# Changing a minibinder against a cyclic nucleotide-binding domain-containing protein

The target is a cyclic nucleotide-binding domain-containing protein from Oceanospirillales.

Target sequence: MPENIPIHRLKDMPVFGGLRDDVVKQILEGSHYVEREAGEPFFLEGERGDSSFIVETGSAALFKLGESGQSHQIRSFLPGECFGAMALLGVYPRSGVVKALEPCRAVEIKADQLFTMYQADPEQYLLMFMNMARDLSRRLRDTDDQLVVCLDERIHAE

Starting binder sequence: MTRKEIVESVKDKVFDDLIEDFPEIDSDFVKEILNRLVKLIEKRTDDLEEIIDILEAFEELFR

The predicted pose of the binder on its target:
Amino acid sequence: MPENIPIHRLKDMPVFGGLRDDVVKQILEGSHYVEREAGEPFFLEGERGDSSFIVETGSAALFKLGESGQSHQIRSFLPGECFGAMALLGVYPRSGVVKALEPCRAVEIKADQLFTMYQADPEQYLLMFMNMARDLSRRLRDTDDQLVVCLDERIHAE
Amino acid sequence: MTRKEIVESVKDKVFDDLIEDFPEIDSDFVKEILNRLVKLIEKRTDDLEEIIDILEAFEELFR
Repeated sequence: MPENIPIHRLKDMPVFGGLRDDVVKQILEGSHYVEREAGEPFFLEGERGDSSFIVETGSAALFKLGESGQSHQIRSFLPGECFGAMALLGVYPRSGVVKALEPCRAVEIKADQLFTMYQADPEQYLLMFMNMARDLSRRLRDTDDQLVVCLDERIHAE
Repeated sequence: MTRKEIVESVKDKVFDDLIEDFPEIDSDFVKEILNRLVKLIEKRTDDLEEIIDILEAFEELFR
């Protein structure tokens, strides 16, 4: 089956930073797009899934039920961010609900594909994990800094 | 306490947290991943705070 993903557009995503071009091509050739409308789930809590997703356009968020039965947004995923990453460690039950917040297109990557890459070239596989973790750590720091700015503005608006 | 001991301590905490939270996980695989990940991070930075932040964020990827 010919792949439909525009490799030349996606290879520059931060998650692929420093990976060899042939490795990125192999990953993306085995992947496909999944599109969801606002409110539509990519998966539900407890479902078994063997794939992870990287947001290309739009956004998604993780939701969990509170004690009141209300659904709460726990974390959002913006373009370039990964969700469902537990499948990459072989943990297939989904830990929560991930839904699109707006029309969202994500690249679905099968865990078996990445596990094959790990066996052939562990450093390339682990570089993806390092890129995702480093990107997340930076965004968590930026979010904290933005919160401080917002709190300072509320205090000084008296 | 040495930098290496600090990094190993954080790595071990991340391992313990993942095994506790995900009992079906292959612990040998996760241990191997974490050991290799530390080496990969250390090749690219000698900033202790950055190394720790990346290891902690690695855990957060799965939550």

All structures here are computed, and every verdict on binding comes from scoring a predicted interface, not from a measurement.

## Round 1: arginine 44 to asparagine

Changing arginine 44 to asparagine, in the binder's second helix, is expected to enhance affinity. Arg44 forms a salt bridge with target Glu123 and rests against target Met130. The shorter, neutral asparagine keeps only the methionine contact, while a new salt bridge appears between binder Glu49 and target Arg141. The contacts alone do not show which difference helps. This variant becomes the reference, the best design so far, on which further changes are made and judged.

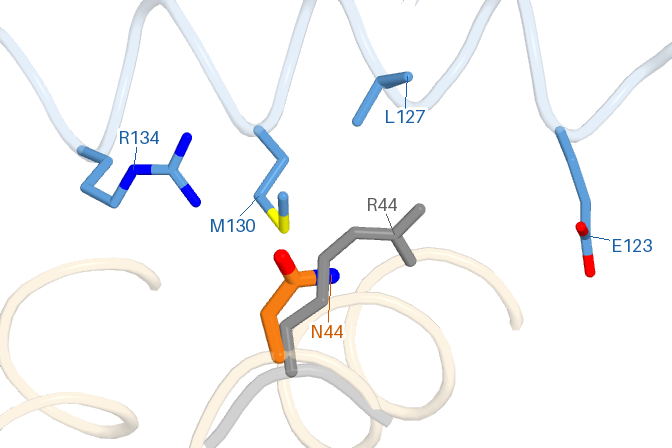
Arginine 44 to asparagine, with the old side chain in gray, the new one in orange, and target Glu123, Leu127, Met130 and Arg134 in blue. The close-ups each come from a single predicted structure, whose polar contacts are dashed; the text goes by what most predictions agree on, which may be fewer bonds.

## Round 2: glutamate 24 to aspartate

Predicted affinity holds about steady on changing glutamate 24 to aspartate. Glu24 lies in a binder loop and touches target Val91. Aspartate has the same charge but is one carbon shorter, and it finds no lasting partner. Elsewhere, binder Ile33 picks up target Phe129, and binder Glu60 picks up target Leu140. The lost contact seems either minor or compensated, and the reference stays as it is.

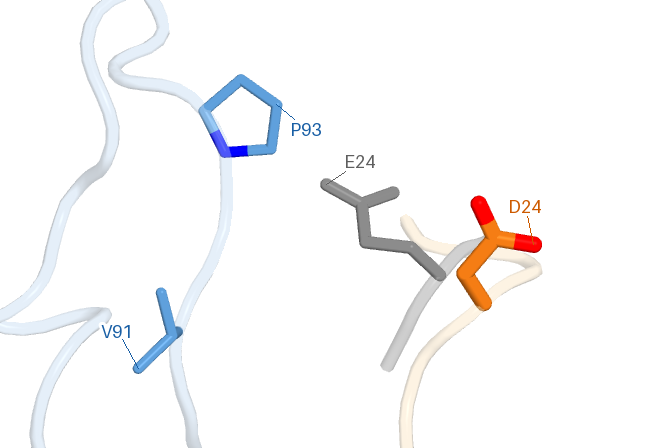
Glutamate 24 to aspartate, shown with target Val91 and Pro93.

## Round 3: isoleucine 25 to tyrosine

The change of isoleucine 25 to tyrosine, in the same loop, is about even by the score. Ile25 lies against target Leu89 and Val91; tyrosine keeps Leu89 and trades Val91 for Tyr92. Binder Glu24 and Asp26 also engage target Tyr92, the latter through a backbone hydrogen bond, and binder Ile33 meets target Phe129. However, binder Phe22 leaves target Met86 and Val91, and binder Arg36 leaves target Pro122. Gains and losses plausibly cancel, and the change is not kept.

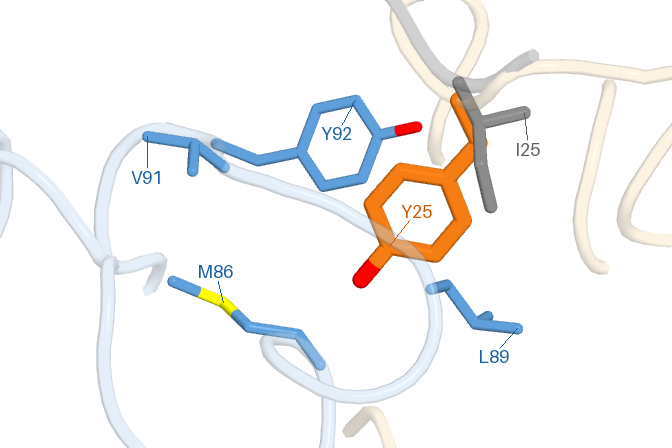
Isoleucine 25 to tyrosine, shown with target Met86, Leu89, Val91 and Tyr92.

## Round 4: leucine 40 to glutamate

With leucine 40 changed to glutamate, predicted affinity falls. From the second helix, Leu40 covers a nonpolar patch formed by target Leu126, Leu127 and Met130. Glutamate still reaches Leu127 and Met130 but loses Leu126. A carboxylate is costly to remove from water, and these greasy neighbors offer it no compensating charge, which probably explains the decline. The reference keeps its leucine.

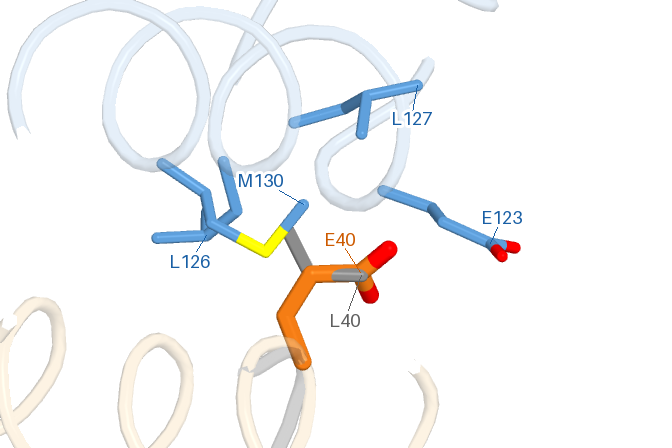
Leucine 40 to glutamate, beside target Glu123, Leu126, Leu127 and Met130.

## Round 5: phenylalanine 62 to tyrosine

Changing phenylalanine 62 to tyrosine is expected to reduce affinity sharply. At the end of the third helix, Phe62 nestles among target Ala85, Met86, Leu89 and Phe129, of which tyrosine retains only Met86. The disturbance spreads: binder Phe22, Ile25 and Glu49 lose target Met86, Leu89 and Arg141, respectively. Binder Phe58 gains target Leu89, and binder Arg63 gains a backbone hydrogen bond to target Ser95, but these do not make up the difference. The added hydroxyl probably lacks room or a polar partner in this pocket. Phe62 stays.

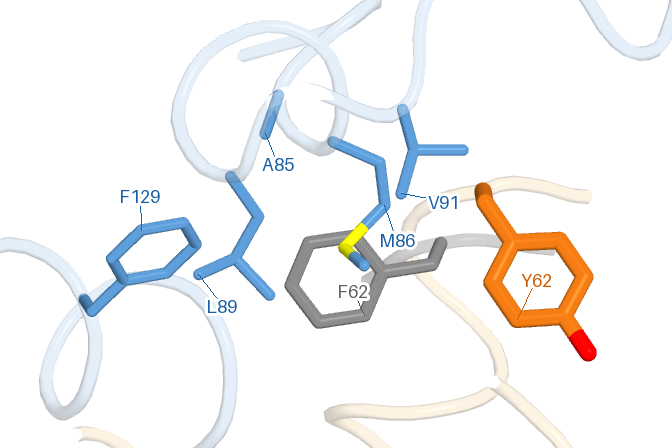
Phenylalanine 62 to tyrosine, with target Ala85, Met86, Leu89, Val91 and Phe129.

## Round 6: glutamate 56 to tyrosine

The predicted effect of changing glutamate 56 to tyrosine is neutral. Neither side chain at this third-helix position makes a persistent contact with the target, so the aromatic ring apparently has nothing to bury itself against. The salt bridge from binder Glu49 to target Arg141 disappears without evident cost. The reference is unchanged.

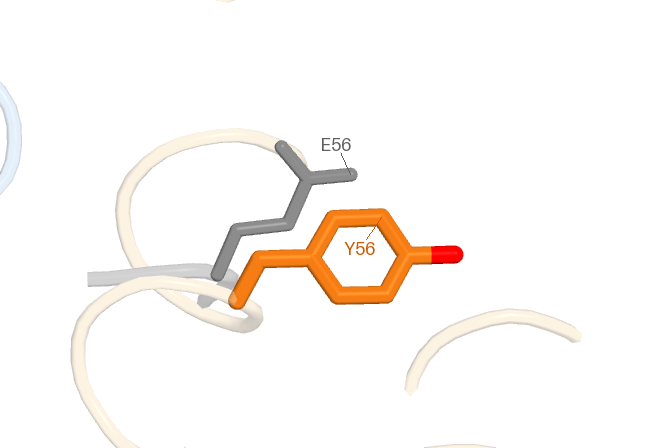
Glutamate 56 to tyrosine, with no target residue near enough to be drawn.

## Round 7: leucine 37 to valine

Changing leucine 37 to valine gives a design that is far inferior by the score. Leu37 extends from the second helix to target Met130, whereas valine only grazes target Leu126. New contacts from binder Ile33 to target Phe129 and from binder Phe58 to target Ala133 do not rescue it. Both side chains are hydrophobic, so the likely problem is shape: valine is shorter, branches next to the backbone and may leave a cavity. Leu37 is retained.

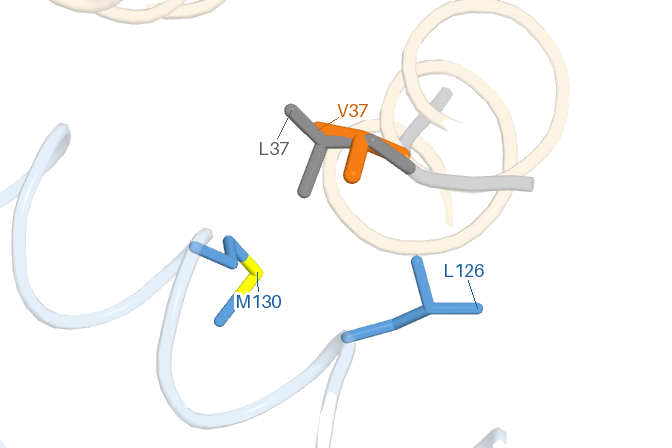
Leucine 37 to valine, shown with target Leu126 and Met130.

## Round 8: glutamate 49 to alanine

Predicted affinity hardly moves when glutamate 49 changes to alanine. Glu49, in the third helix, pairs with target Arg141, and alanine removes that salt bridge without putting anything in its place. Salt bridges often yield little net energy, because both charges interact well with water when apart. This one therefore seems unlikely to account for the gain in round 1. The alanine is not carried forward.

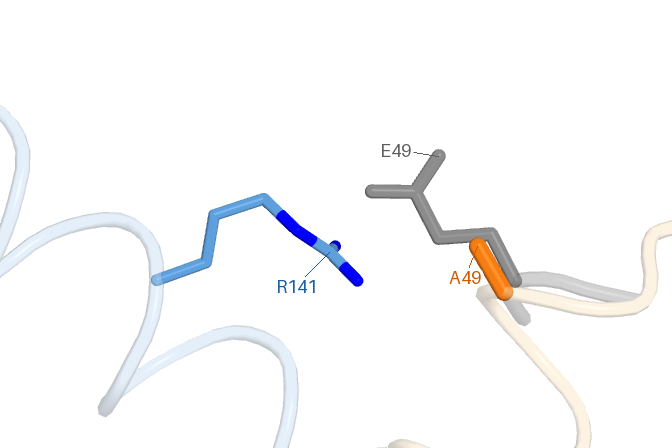
Glutamate 49 to alanine, shown with target Arg141.

## Round 9: phenylalanine 22 to histidine

Changing phenylalanine 22 to histidine is expected to leave affinity about the same. In the binder's loop, Phe22 touches target Met86 and Val91. The smaller, more polar histidine ring holds on to Met86 alone, while binder Ile33 gains target Phe129. This position appears to tolerate some polarity, perhaps because it lies at the rim of the interface. The reference keeps Phe22.

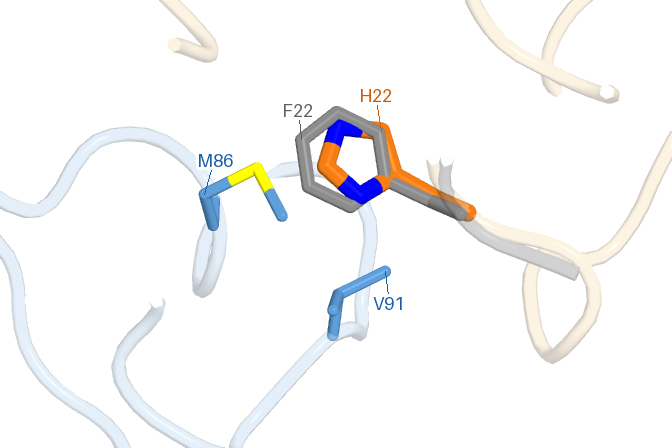
Phenylalanine 22 to histidine, beside target Met86 and Val91.

## Round 10: phenylalanine 58 to glutamate

For phenylalanine 58 to glutamate, the predicted effect is strongly negative. Phe58, in the third helix, meets the ring of target Phe129. With glutamate there, the binder cannot be placed reliably on the target, so there are no new contacts to interpret. A reasonable inference is that swapping a large aromatic group for a charge disrupts the hydrophobic center of the interface. The change is dropped.

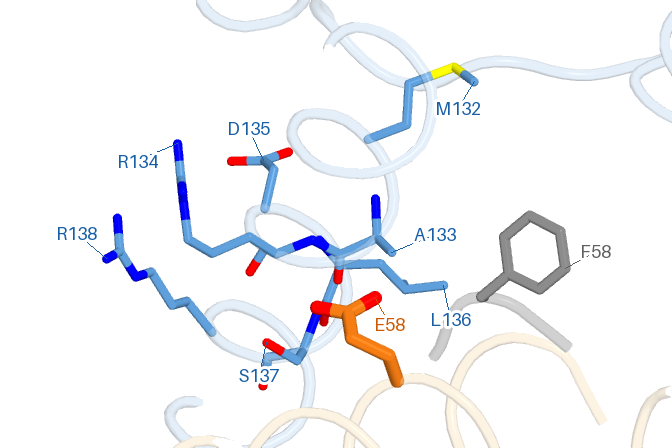
Phenylalanine 58 to glutamate, overlaid on the reference's pose, with the target stretch from Met132 to Arg138.

## Round 11: glutamate 49 to glutamine

Changing glutamate 49 to glutamine roughly ties with the reference by the score. Glutamine preserves the side chain's length but removes its charge, and the link to target Arg141 goes with it. Together with the alanine result, this suggests that neither the charge nor the size of binder residue 49 matters much. Glu49 remains.

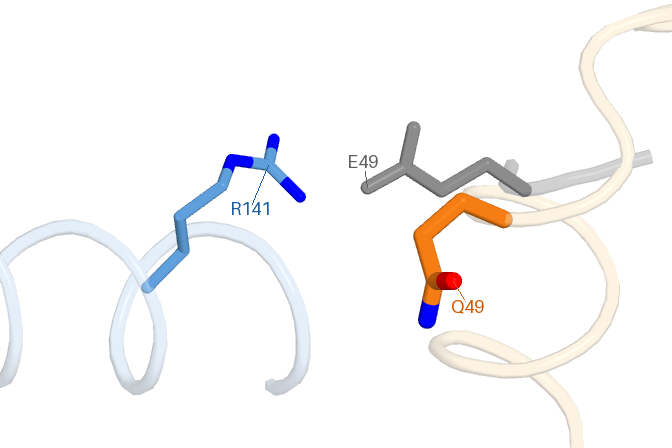
Glutamate 49 to glutamine, shown with target Arg141.

## Round 12: leucine 61 to lysine

Predicted affinity falls steeply on changing leucine 61 to lysine. Leu61, late in the third helix, fits against target Met132, Ala133 and Leu136, all of them nonpolar. The lysine variant yields no trustworthy arrangement of the complex, so any explanation rests on the old contacts. Most likely this surface cannot accommodate a charged amino group in place of leucine's branched hydrocarbon tip. Leu61 stays.

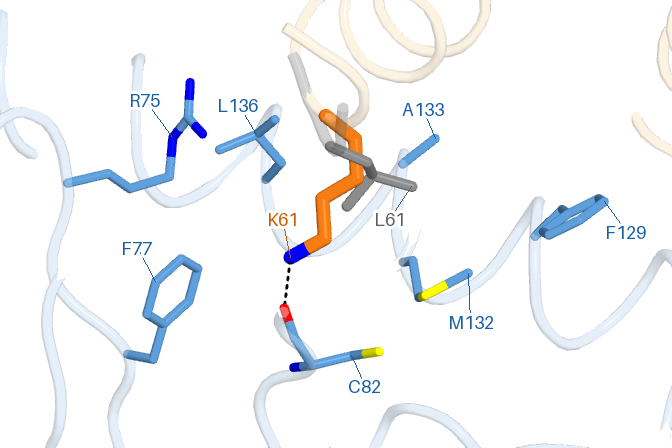
Leucine 61 to lysine, with target Arg75, Phe77, Cys82, Phe129, Met132, Ala133 and Leu136.

## Round 13: isoleucine 41 to methionine

The change of isoleucine 41 to methionine, in the second helix, is expected to reduce affinity. Both side chains touch target Met130, so the visible differences lie elsewhere: binder Asn44 loses that same residue, and binder Glu50 loses its salt bridge with target Arg138. The longer, more flexible side chain may shift how the binder's helices sit on the target. The reference keeps Ile41.

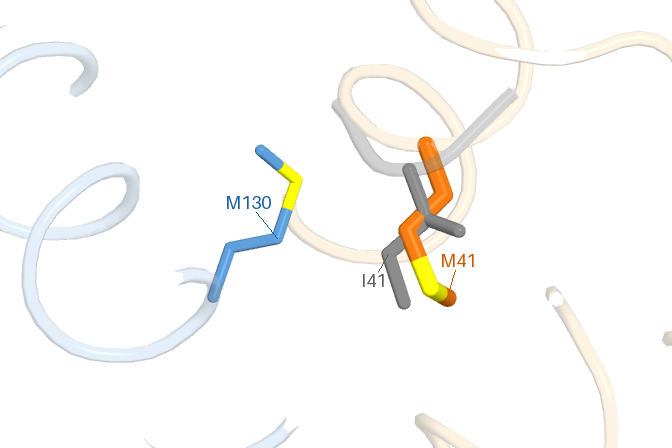
Isoleucine 41 to methionine, beside target Met130.

## Round 14: isoleucine 25 to phenylalanine

With isoleucine 25 changed to phenylalanine, predicted affinity rises. The ring preserves this loop residue's contacts with target Leu89 and Val91 and adds target Met86, although binder Phe22 gives up Val91. Fuller coverage of the nonpolar patch is the probable benefit. Tyrosine at this position reached target Tyr92 rather than Met86 and brought no gain, which suggests that the ring settles better without a hydroxyl. This variant, carrying Phe25 and Asn44, becomes the reference.

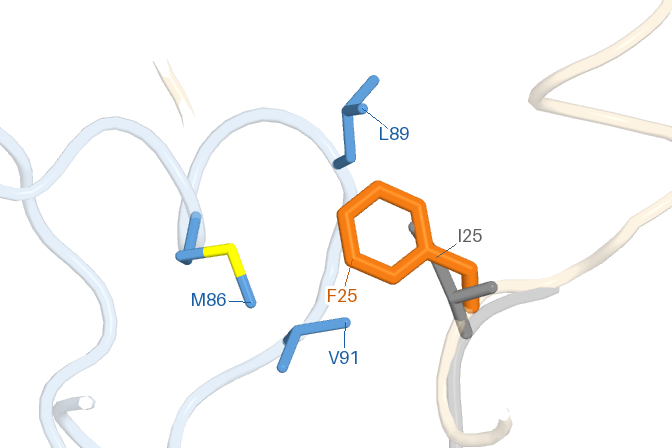
Isoleucine 25 to phenylalanine, with target Met86, Leu89 and Val91.

## Round 15: leucine 40 to valine

Changing leucine 40 to valine is superior by the score. In the current reference, Leu40 touches target Glu123, Leu126, Leu127 and Met130; valine sheds Glu123 and keeps the nonpolar partners. Farther away, binder Glu24 and Phe25 move from target Val91 to Tyr92, and binder Ile33 gains target Leu89. Given the decline with glutamate, the site seems to prefer a compact hydrophobic group that lets the binder settle. The same substitution was very costly at position 37, so its value depends on the surroundings. Val40 joins the reference.

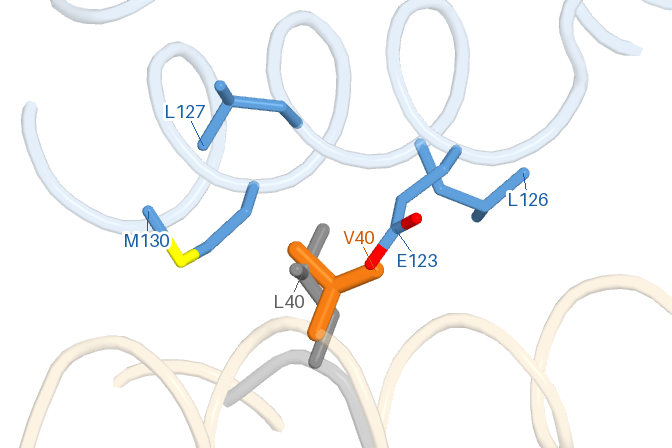
Leucine 40 to valine, beside target Glu123, Leu126, Leu127 and Met130.

## Round 16: phenylalanine 62 to methionine

The predicted effect of changing phenylalanine 62 to methionine is negligible. Methionine reaches the same target residues as the ring: Ala85, Met86, Leu89 and Phe129. Next door, binder Leu61 exchanges target Ala133 for Ala85. Set beside the tyrosine result, this implies that the pocket needs a well-fitting nonpolar occupant, which does not have to be aromatic. The reference retains Phe62.

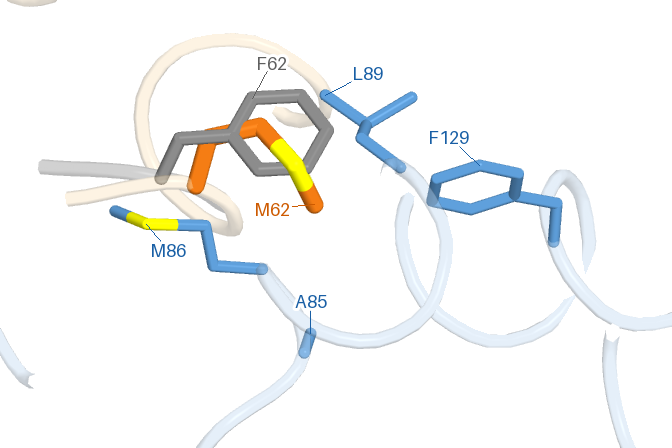
Phenylalanine 62 to methionine, with target Ala85, Met86, Leu89 and Phe129.

## Round 17: phenylalanine 58 to leucine

Changing phenylalanine 58 to leucine is inferior by the score. Leucine keeps target Phe129 and adds target Ala133, while binder Phe25, Leu37 and Leu61 gain target Gly90, Phe129 and Ala85, respectively. In return, binder Arg36 no longer leans on target Tyr118, and binder Ala57 loses Ala133. These contacts do not readily explain the decline. Since glutamate was also unfavorable here, the ring's bulk and flat shape may matter as well as its hydrophobicity. Phe58 stays.

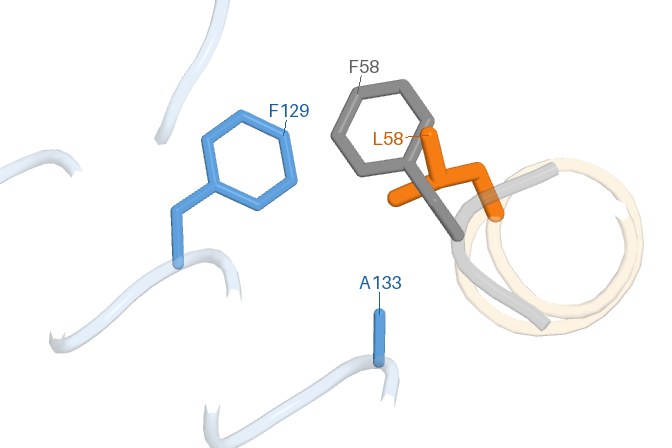
Phenylalanine 58 to leucine, shown with target Phe129 and Ala133.

## Round 18: isoleucine 41 to proline

Changing isoleucine 41 to proline is expected to reduce affinity greatly. Ile41 contacts target Met130, but the proline variant has no dependable docked structure. Proline lacks the backbone amide hydrogen that helical hydrogen bonding requires, so it may distort the second helix, which also presents binder Leu37 and Val40 to the target. The change is not adopted.

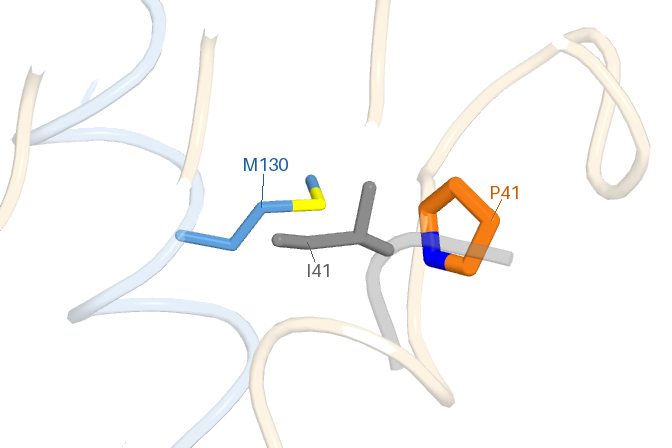
Isoleucine 41 to proline, overlaid on the reference's pose, with target Met130.

## Round 19: alanine 57 to valine

For alanine 57 to valine, the predicted effect is large and negative. Both residues, in the third helix, lie against target Ala133, Leu136 and Ser137. Around them, binder Leu37 loses target Leu126, binder Val40 loses target Met130, and binder Ile54 slides from target Ala133 to Met130. Alanine probably permits a close approach between helices, which valine's extra methyl groups wedge apart. The reference keeps Ala57.

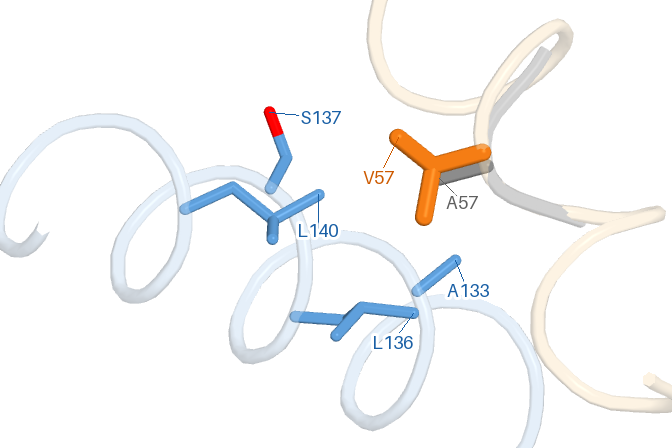
Alanine 57 to valine, with target Ala133, Leu136, Ser137 and Leu140.

## The final design

The best design is the reference established in round 15. It combines arginine 44 to asparagine, isoleucine 25 to phenylalanine and leucine 40 to valine. It is far superior to the starting binder by the score, and its interface is predicted with confidence.

Final binder sequence: MTRKEIVESVKDKVFDDLIEDFPEFDSDFVKEILNRLVKVIEKNTDDLEEIIDILEAFEELFR

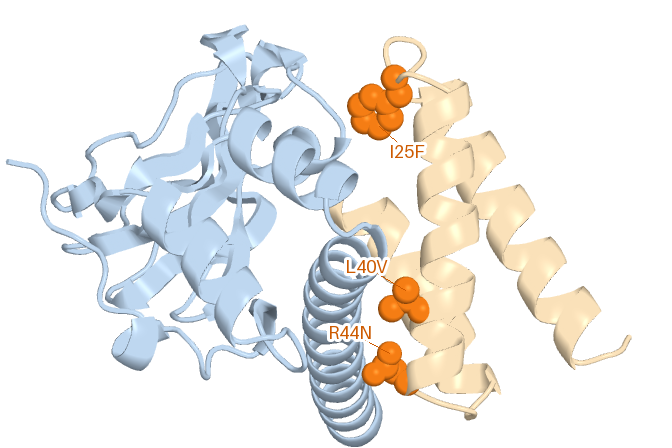
The whole final complex, with the target in pale blue, the binder in pale orange and the side chains that differ from the start as orange spheres.

## What this target wants from a binder

The predictions favor a closely fitted hydrophobic face built from the binder's second and third helices and a loop. On the third helix, they favor a tiny residue at 57 against target Ala133, Leu136 and Ser137, phenylalanine at 58 against target Phe129, and leucine at 61 beside target Met132. Position 62 takes phenylalanine or methionine in the pocket lined by target Ala85, Met86, Leu89 and Phe129.

On the second helix, the preferred side chains around target Leu126, Leu127 and Met130 are leucine at 37, the more compact valine at 40 and isoleucine at 41, with asparagine ahead of arginine at 44. In the loop, phenylalanine at 25 is favored for covering target Met86 and Leu89. Binder Phe29 and Ile33 extend this face, but their preferences are untested.

Binder positions 22, 24, 49 and 56 accept the changes tried with little predicted effect, even when a salt bridge is lost. The changes to avoid, according to the predictions, are a charge at 40, 58 or 61, tyrosine's hydroxyl at 62, extra bulk at 57, a smaller side chain at 37 or 58, and methionine or proline at 41. Across the center of this interface, the predictions favor nonpolar side chains whose size and shape match each individual site.